# Fitting a minibinder to a bacterial thioredoxin domain

How can a small helical protein grip a surface where aromatic rings lie among charged side chains and exposed backbone? It must cover the oily patches without leaving polar groups buried and unpaired. Here a 67-residue minibinder faces that problem on a bacterial thioredoxin domain-containing protein.

Target: MMPVKLRYFPIYAVVLATVLVGASPATAQVMKTPMVNKHLYSSTADAHADIAAALKQARLENKRVILDFGGDWCGDCQVLDIYMHQSPNAELVEKHFVVVHIDIGRFDKNTDVARTYNIPLNKGVPALAVLDARGKLLYSQKTGEFEDMRNMSSKSVTDFLNRWKA

Starting binder: QESEEERLERKIRRYAKRILRNNGYDEDNGDLDPEEYEDTLAYVERMILRNWPEFEEFEEDDDDDDD

The two are predicted to dock like this:
């Protein structure tokens, strides 16, 4: 439909956005900013085994499972994780969900798993699916709902968690 | 001859095409009509660009250069 010219000069825009995320050392608030998790998506994990374990835990604890497809290179994936560790999201996740992070490499790993859960990786990452404790797919991200987390608020994550909690 | 920007654009397009092929979206096999393919390709290119340079794999040059 629209030809994407590389009219985005994101190198410059990304650099500017990074600079604008100021870590002000003068405030105690900086001490509470979550560190970026460089090992958020394990490159060696067995996604099928992790999902099976998460489903077992979800059954025992009466929780649901969130499948989070992405990669450590993905800035929006990192922001989603940061928001999931902030209140009230952290408490919602702890009470109602088991989260499984599934590494997609450079869109060349675990693509069979993504297909199984109806995740169109070409529509952006991070991409989420929600399962009940029996493994029934309740939600899969069809469009890039979370692809632009760097421009979204933590409340958008809160709304999602409240919508899909058990 | 080729500007730095043009080199980056070509690299990103190559990545995006590889991603589409690896995920079953091949231009030549007709899974998508040509306009839908180009829209999907542009979407993937934008995603790669938003995560540059972290997205780059430094081992990928073996195919383009002989050494």
């Amino acid at each position: 439909m629209m030809p994407v010219k590389l009219r985005y000069f994101p190198i410059y825009a990304v650099v500017l956005a990074t600079v604008l995320v100021g870590a002000s050392p003068a405030t105690a608030q900086v001490m509470k900013t979550p560190m970026v998790n460089k090992h958020l998506y394990s490159s060696t994990a067995d996604a099928h085994a992790d999902i099976a374990a998460a489903l077992k835990q979800a059954r025992l604890e009466n929780k649901r499972v969130i499948l989070d497809f992405g990669g450590d290179w993905c800035g929006d994936c990192q922001v989603l994780d940061i928001y999931m560790h902030q209140s009230p999201n952290a408490e919602l996740v702890e009470k109602h969900f088991v989260v499984v992070h599934i590494d997609i490499g450079r869109f060349d790993k675990n693509t069979d798993v993504a297909r199984t859960y109806n995740i169109p990786l070409n529509k952006g990452v991070p991409a989420l699916a929600v399962l009940d404790a029996r493994g029934k797919l309740l939600y899969s991200q069809k469009t890039g709902e979370f692809e632009d987390m760097r421009n979204m608020s933590s409340k958008s994550v809160t709304d999602f968690l409240n919508r899909w909690k058990a | 001859q080729e500007s730095e920007e043009e080199r980056l654009e070509r690299k990103i397009r190559r990545y995006a095409k590889r991603i589409l092929r690896n995920n079953g979206y091949d231009e030549d096999n007709g899974d998508l009509d040509p306009e839908e393919y180009e829209d999907t390709l542009a979407y993937v290119e934008r995603m790669i660009l938003r995560n540059w340079p972290e997205f780059e794999e430094f081992e990928e040059d073996d195919d383009d250069d002989d050494d």

All structures and binding effects here are computed predictions, not experimental findings. Each mutant is made from, and compared with, the working design, meaning the best so far. Mutations are always in the binder, and residues numbered above 67 are always the target's.

## E5R and I19V

In helix 1, E5 touches target F9 and I19 rests against target F107. Are E5R and I19V likely to reinforce the interaction?

Result: No, they likely undermine it. The mutant cannot be placed reliably, so contacts do not explain the loss.

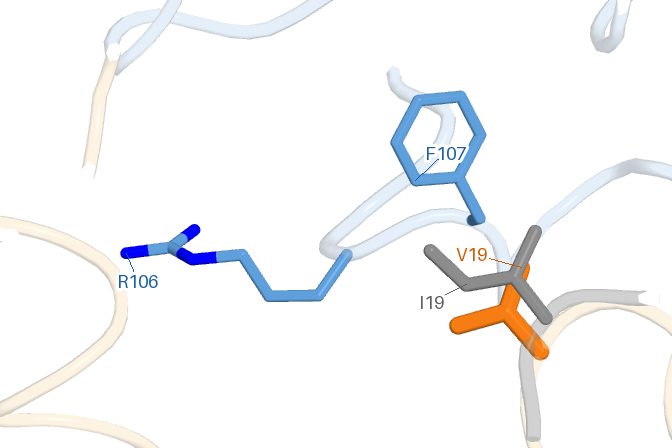
I19V beside target R106 and F107, with the old side chain gray, the new one orange and target residues blue. In every panel, a dashed line is a polar contact in that particular model; a bond that most other predictions lack is treated as absent in the text.

## N23L

N23, in helix 1, hydrogen-bonds to the backbone of target F107. Is N23L a gain, a loss or a wash?

Result: A predicted gain, and N23L is carried forward. Leucine nestles among target F107, T111, L121 and N122. The binder shifts, its R50 gaining a salt bridge to E147 and its E5 leaving target F9. Filling this partly nonpolar patch seems worth more than the hydrogen bond.

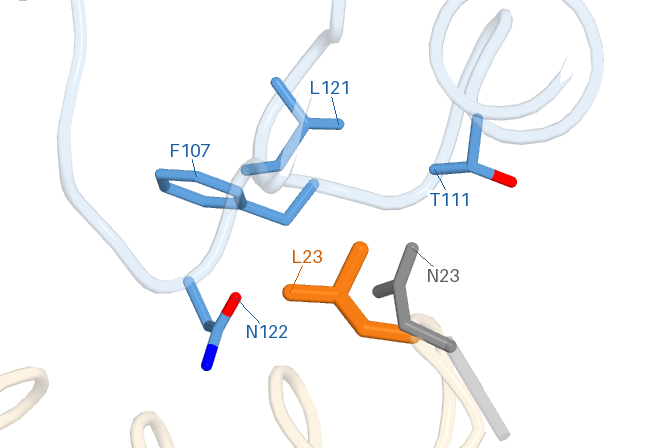
N23L among target F107, T111, L121 and N122.

## I19L, Y43V, E56D and E59D

Y43, in helix 2, lies against target N122, K123 and E147, hydrogen-bonding to E147 and the K123 backbone. I19 touches F107; in helix 3, E59 grazes R106 and E56 has no steady partner. How do these mutations look for binding?

Result: Poor; predicted binding deteriorates. L19 still meets F107, but V43 only brushes N122 in a shifted pose, and neither aspartate engages. Losing tyrosine's reach is a plausible cause.

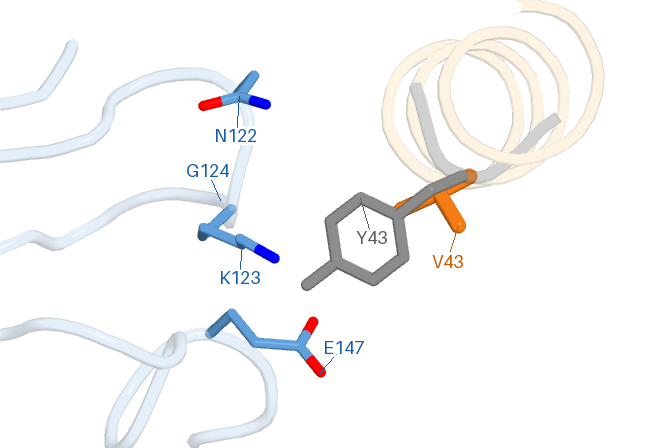
Y43V beside target N122, K123, G124 and E147.

## L20P and T40N

L20 in helix 1 grazes target N122, while T40 in helix 2 sits against it. Does this mutant bind worse than the working design?

Result: Yes, it is predicted to be worse, and no reliable arrangement emerges. Proline may disrupt helix 1, though its effect is not isolated.

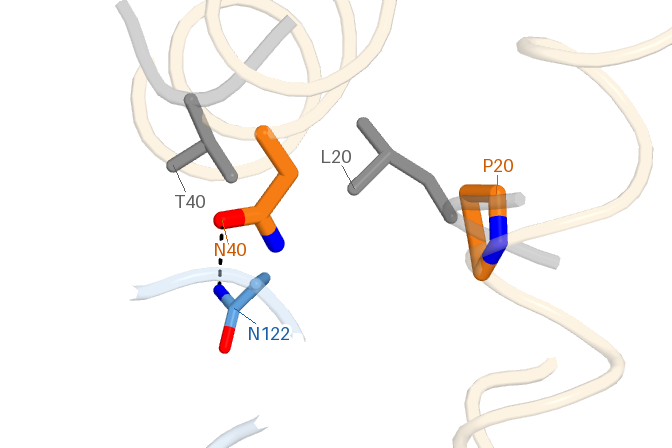
T40N and L20P near target N122.

## I19W and E56Y

I19 leans on target F107, and E56 makes no lasting contact. Is the mutant with I19W and E56Y predicted to be an improvement?

Result: No, a large step backward. Its placement is uncertain, so crowding by the bulky tryptophan is only a guess.

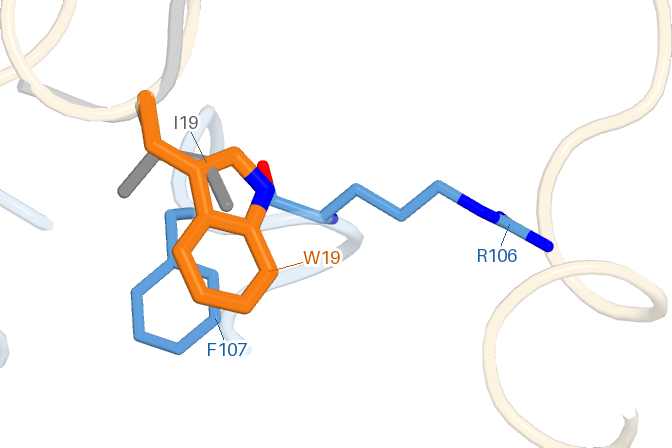
I19W, laid onto the earlier design's pose, near target R106 and F107.

## T40Q and E57M

T40 contacts target N122, and E57 in helix 3 skims R106. Are T40Q and E57M neutral for binding?

Result: No, they are predicted to be beneficial, and both join the working design. Q40 hydrogen-bonds to N122 while M57 still only skims R106, and binder R50 loses its bond to the E147 backbone. Glutamine's longer polar arm is the likelier contributor, but neither mutation is tested alone.

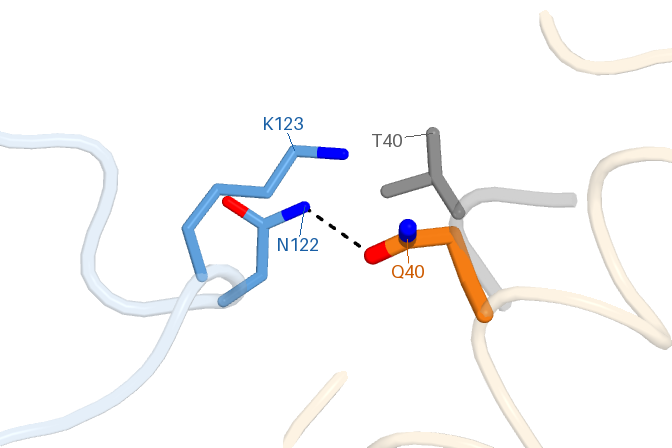
T40Q beside target N122 and K123.

## Y43S and F55V

Y43 bonds to target E147 and the K123 backbone. F55, in helix 3, fits against W73, R106 and F107, its backbone hydrogen-bonding to R106. Are Y43S and F55V likely to strengthen the interaction?

Result: No, they likely weaken it greatly. In the shifted complex, S43 bonds to the N122 backbone instead, V55 retains only W73, and binder N51 loses its hydrogen bond to R150. Both replacements appear too short to reach all the old partners.

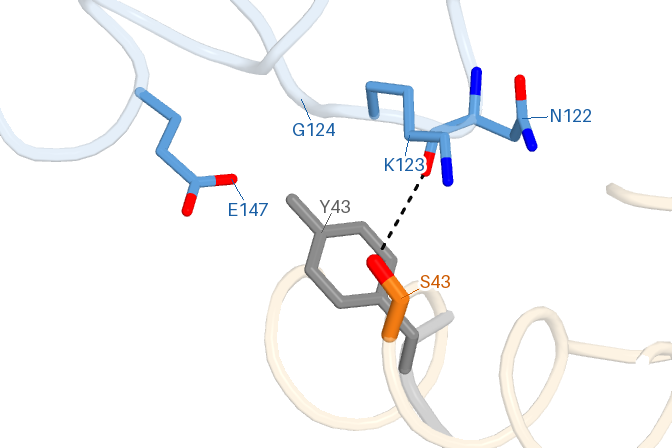
Y43S beside target N122, K123, G124 and E147.

## Y43W and E56G

Y43 hydrogen-bonds to target K123 and E147, whereas E56 now brushes R106. A quick check on Y43W with E56G: gain, loss or wash?

Result: A computed loss. W43 lies against K123 without either hydrogen bond, and G56 has no steady partner. Aromatic bulk apparently cannot replace a well-placed polar tip, and glycine may also loosen helix 3.

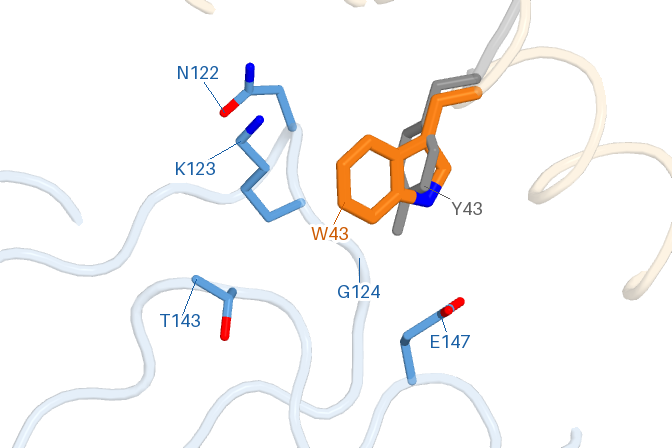
Y43W with target N122, K123, G124, T143 and E147.

## L23I and F55L

L23 sits among target T111, L121 and N122, while F55 spans W73, R106 and F107. How do L23I and F55L look for binding?

Result: Very poor; modelled binding deteriorates sharply. The binder moves, I23 loses T111, L55 keeps only W73, and binder N51 releases R150. Both replacements are hydrophobic, which suggests that shape matters as well as oiliness.

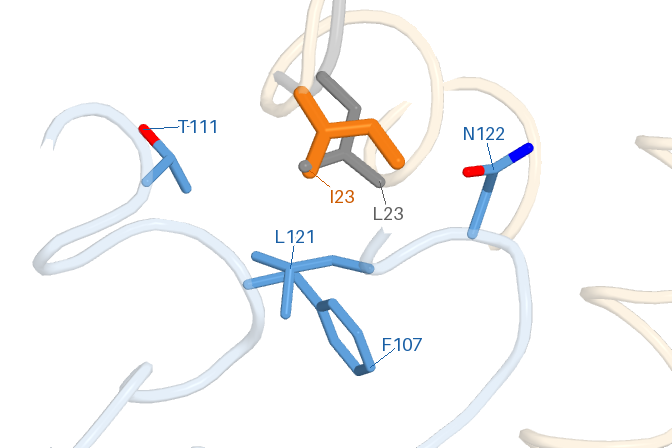
L23I among target F107, T111, L121 and N122.

## R50L and P53N

R50, in helix 2, hydrogen-bonds through its backbone to target R150, despite their like charges. P53, in helix 3, has no stable target contact. Is this mutant worse at binding than the working design?

Result: Yes, far worse in the prediction, with no dependable pose. Any relief of repulsion may be outweighed by losing arginine near acidic D76 and E147, or proline's shaping of the backbone.

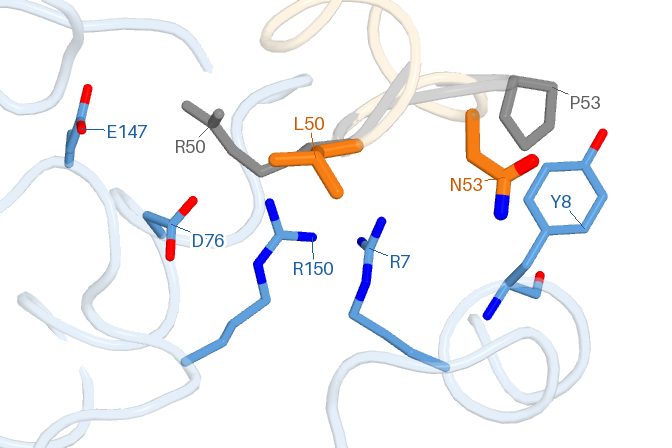
R50L and P53N, laid onto the earlier design's pose, with target R7, Y8, D76, E147 and R150.

## E54P

E54, in helix 3, rests on target W73. Would you expect E54P to improve on the working design?

Result: No, it is a predicted step backward. P54 still touches W73, so the contacts offer no explanation; proline may strain the local backbone.

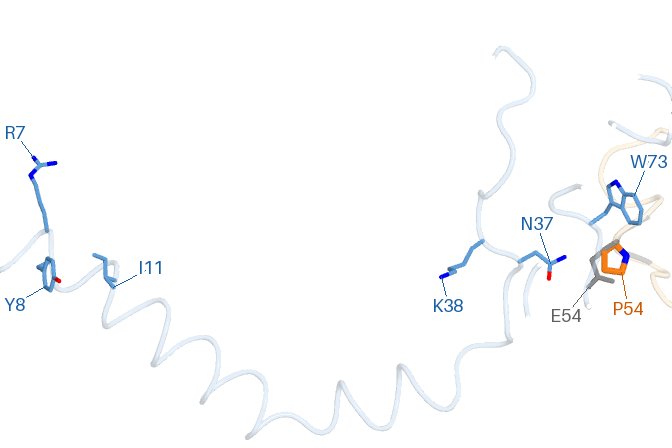
E54P with target R7, Y8, I11, N37, K38 and W73.

## N22S, P53D, E54Q and F55W

N22, in helix 1, bonds to the target F107 backbone. P53 has no steady partner, E54 touches W73, and F55 covers W73, R106 and F107. Is this set of mutations neutral?

Result: No, it is predicted to be highly detrimental. Without a trustworthy structure, the blame cannot be assigned to any one mutation.

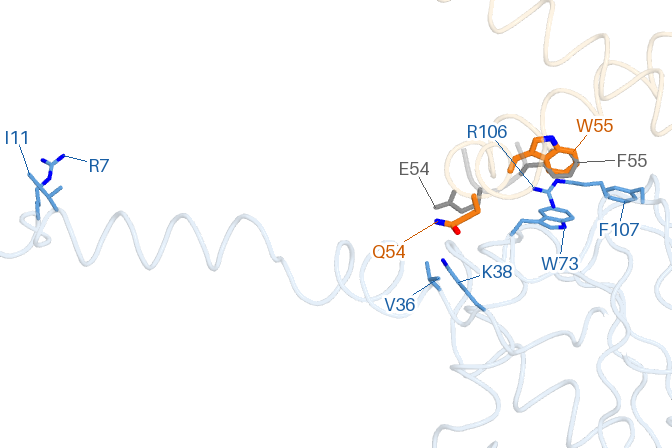
F55W and E54Q with target R7, I11, V36, K38, W73, R106 and F107.

## Y43K, V44Q, F55W and E59V

Y43 bonds to target K123 and E147, and F55 meets W73, R106 and F107. V44 in helix 2 and E59 lack steady contacts. Are these mutations likely to reinforce the interaction?

Result: Yes, it is likely reinforced, and all are kept. K43 lies along K123 and forms a salt bridge with E147, Q44 bonds to the N122 backbone, and V59 stays unengaged. W55 keeps phenylalanine's partners, though not its backbone bond. As the binder shifts, its Y15, L23 and Q40 settle against R106, F107 and N122, respectively.

The new polar links may explain the gain. F55W also appears in the preceding mutant, a reminder that a group's outcome is no verdict on each member.

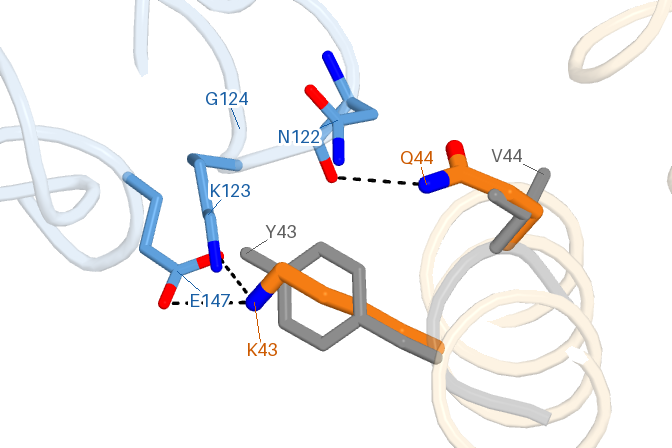
Y43K and V44Q beside target N122, K123, G124 and E147.

## I19N and E54H

I19 contacts target F107, and E54 contacts W73. Do I19N and E54H make a gain, a loss or a wash?

Result: A predicted wash, so the working design stays. N19 keeps F107, and H54 touches target V36 as well as W73. A shift adds contacts for binder N22, R50 and W55 but removes others for Y15 and Q44, and these changes may cancel.

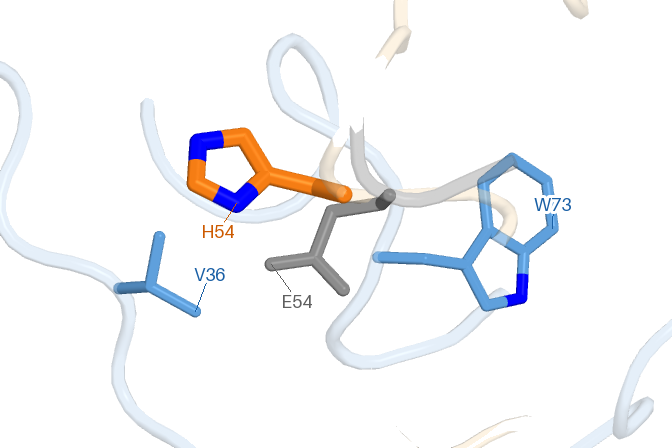
E54H beside target V36 and W73.

## Y25L and F58L

Y25, in a loop, touches target N122; F58, in helix 3, lies against W73 and R106. How do Y25L and F58L look for binding?

Result: Promising: predicted binding improves, and both are adopted. L25 keeps N122, while L58 meets D72 and W73. The backbones of L58 and W55 now bond to R106, although binder Y15 leaves R106 and L23 leaves F107. The smaller side chains may let helix 3 settle more favorably.

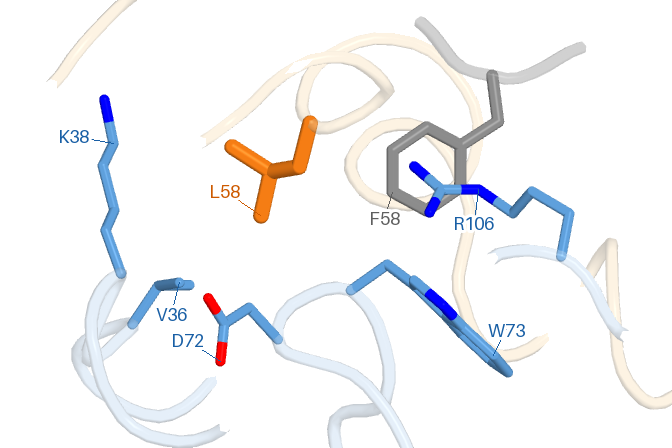
F58L, with the old binder laid onto the new pose, near target V36, K38, D72, W73 and R106.

## W55E and D65T

W55 covers target W73, R106 and F107, while D65 in helix 4 has no lasting contact. Does this mutant bind worse than the working design?

Result: Yes, it is computed to be far worse. Neither new residue engages. The binder repositions so that its W52 takes over those partners, but E54 leaves W73 and R50 loses its backbone bond to R150. Glutamate is probably a poor match for this largely aromatic patch.

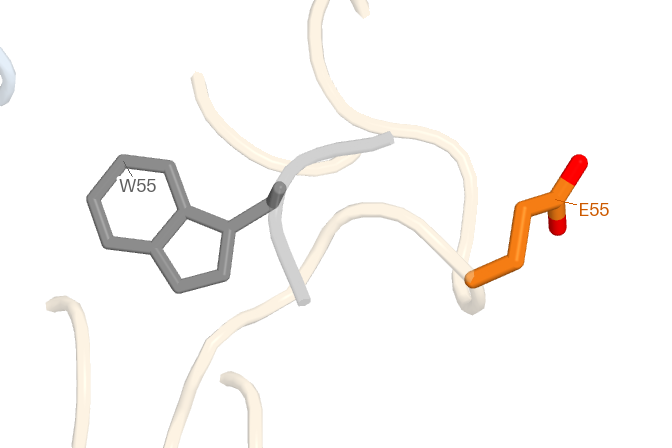
W55E, with the old binder laid onto the new pose.

## What this target wants from a binder

The best design carries N23L, Y25L, T40Q, Y43K, V44Q, F55W, E57M, F58L and E59V. It is predicted to bind far better than the start, with a confidently modelled interface.

Final binder: QESEEERLERKIRRYAKRILRNLGLDEDNGDLDPEEYEDQLAKQERMILRNWPEWEMLVEDDDDDDD

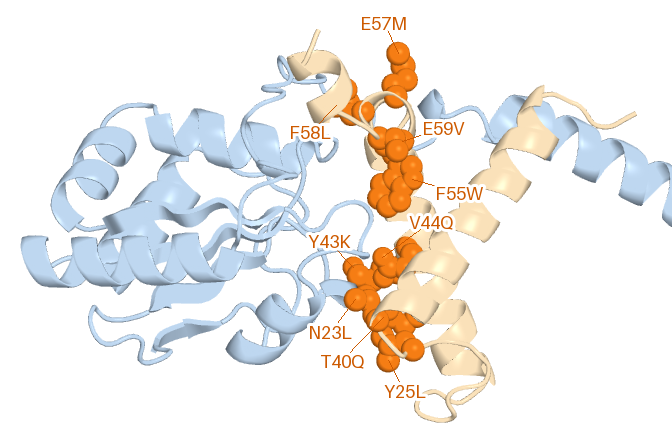
The final complex, with the target pale blue, the binder pale orange and side chains that differ from the start as orange spheres.

The predictions favor a large aromatic residue at binder position 55 against target W73, R106 and F107, supported by binder M47 and L58. They also favor leucine at 23 beside T111, L121 and N122, the only gain traced to a single mutation.

Around these, the favored designs use long polar side chains: glutamines at 40 and 44 for target N122, and lysine at 43 for E147. Binder R50 and N51, retained from the start, link to target G75, D76 and R150, while binder I19 and N22 meet F107.

The predictions argue against smaller or acidic residues at 55, side chains at 43 that cannot bond to E147, and new prolines in helices. Most of this evidence comes from combined mutations, so preferences at individual positions remain inferences.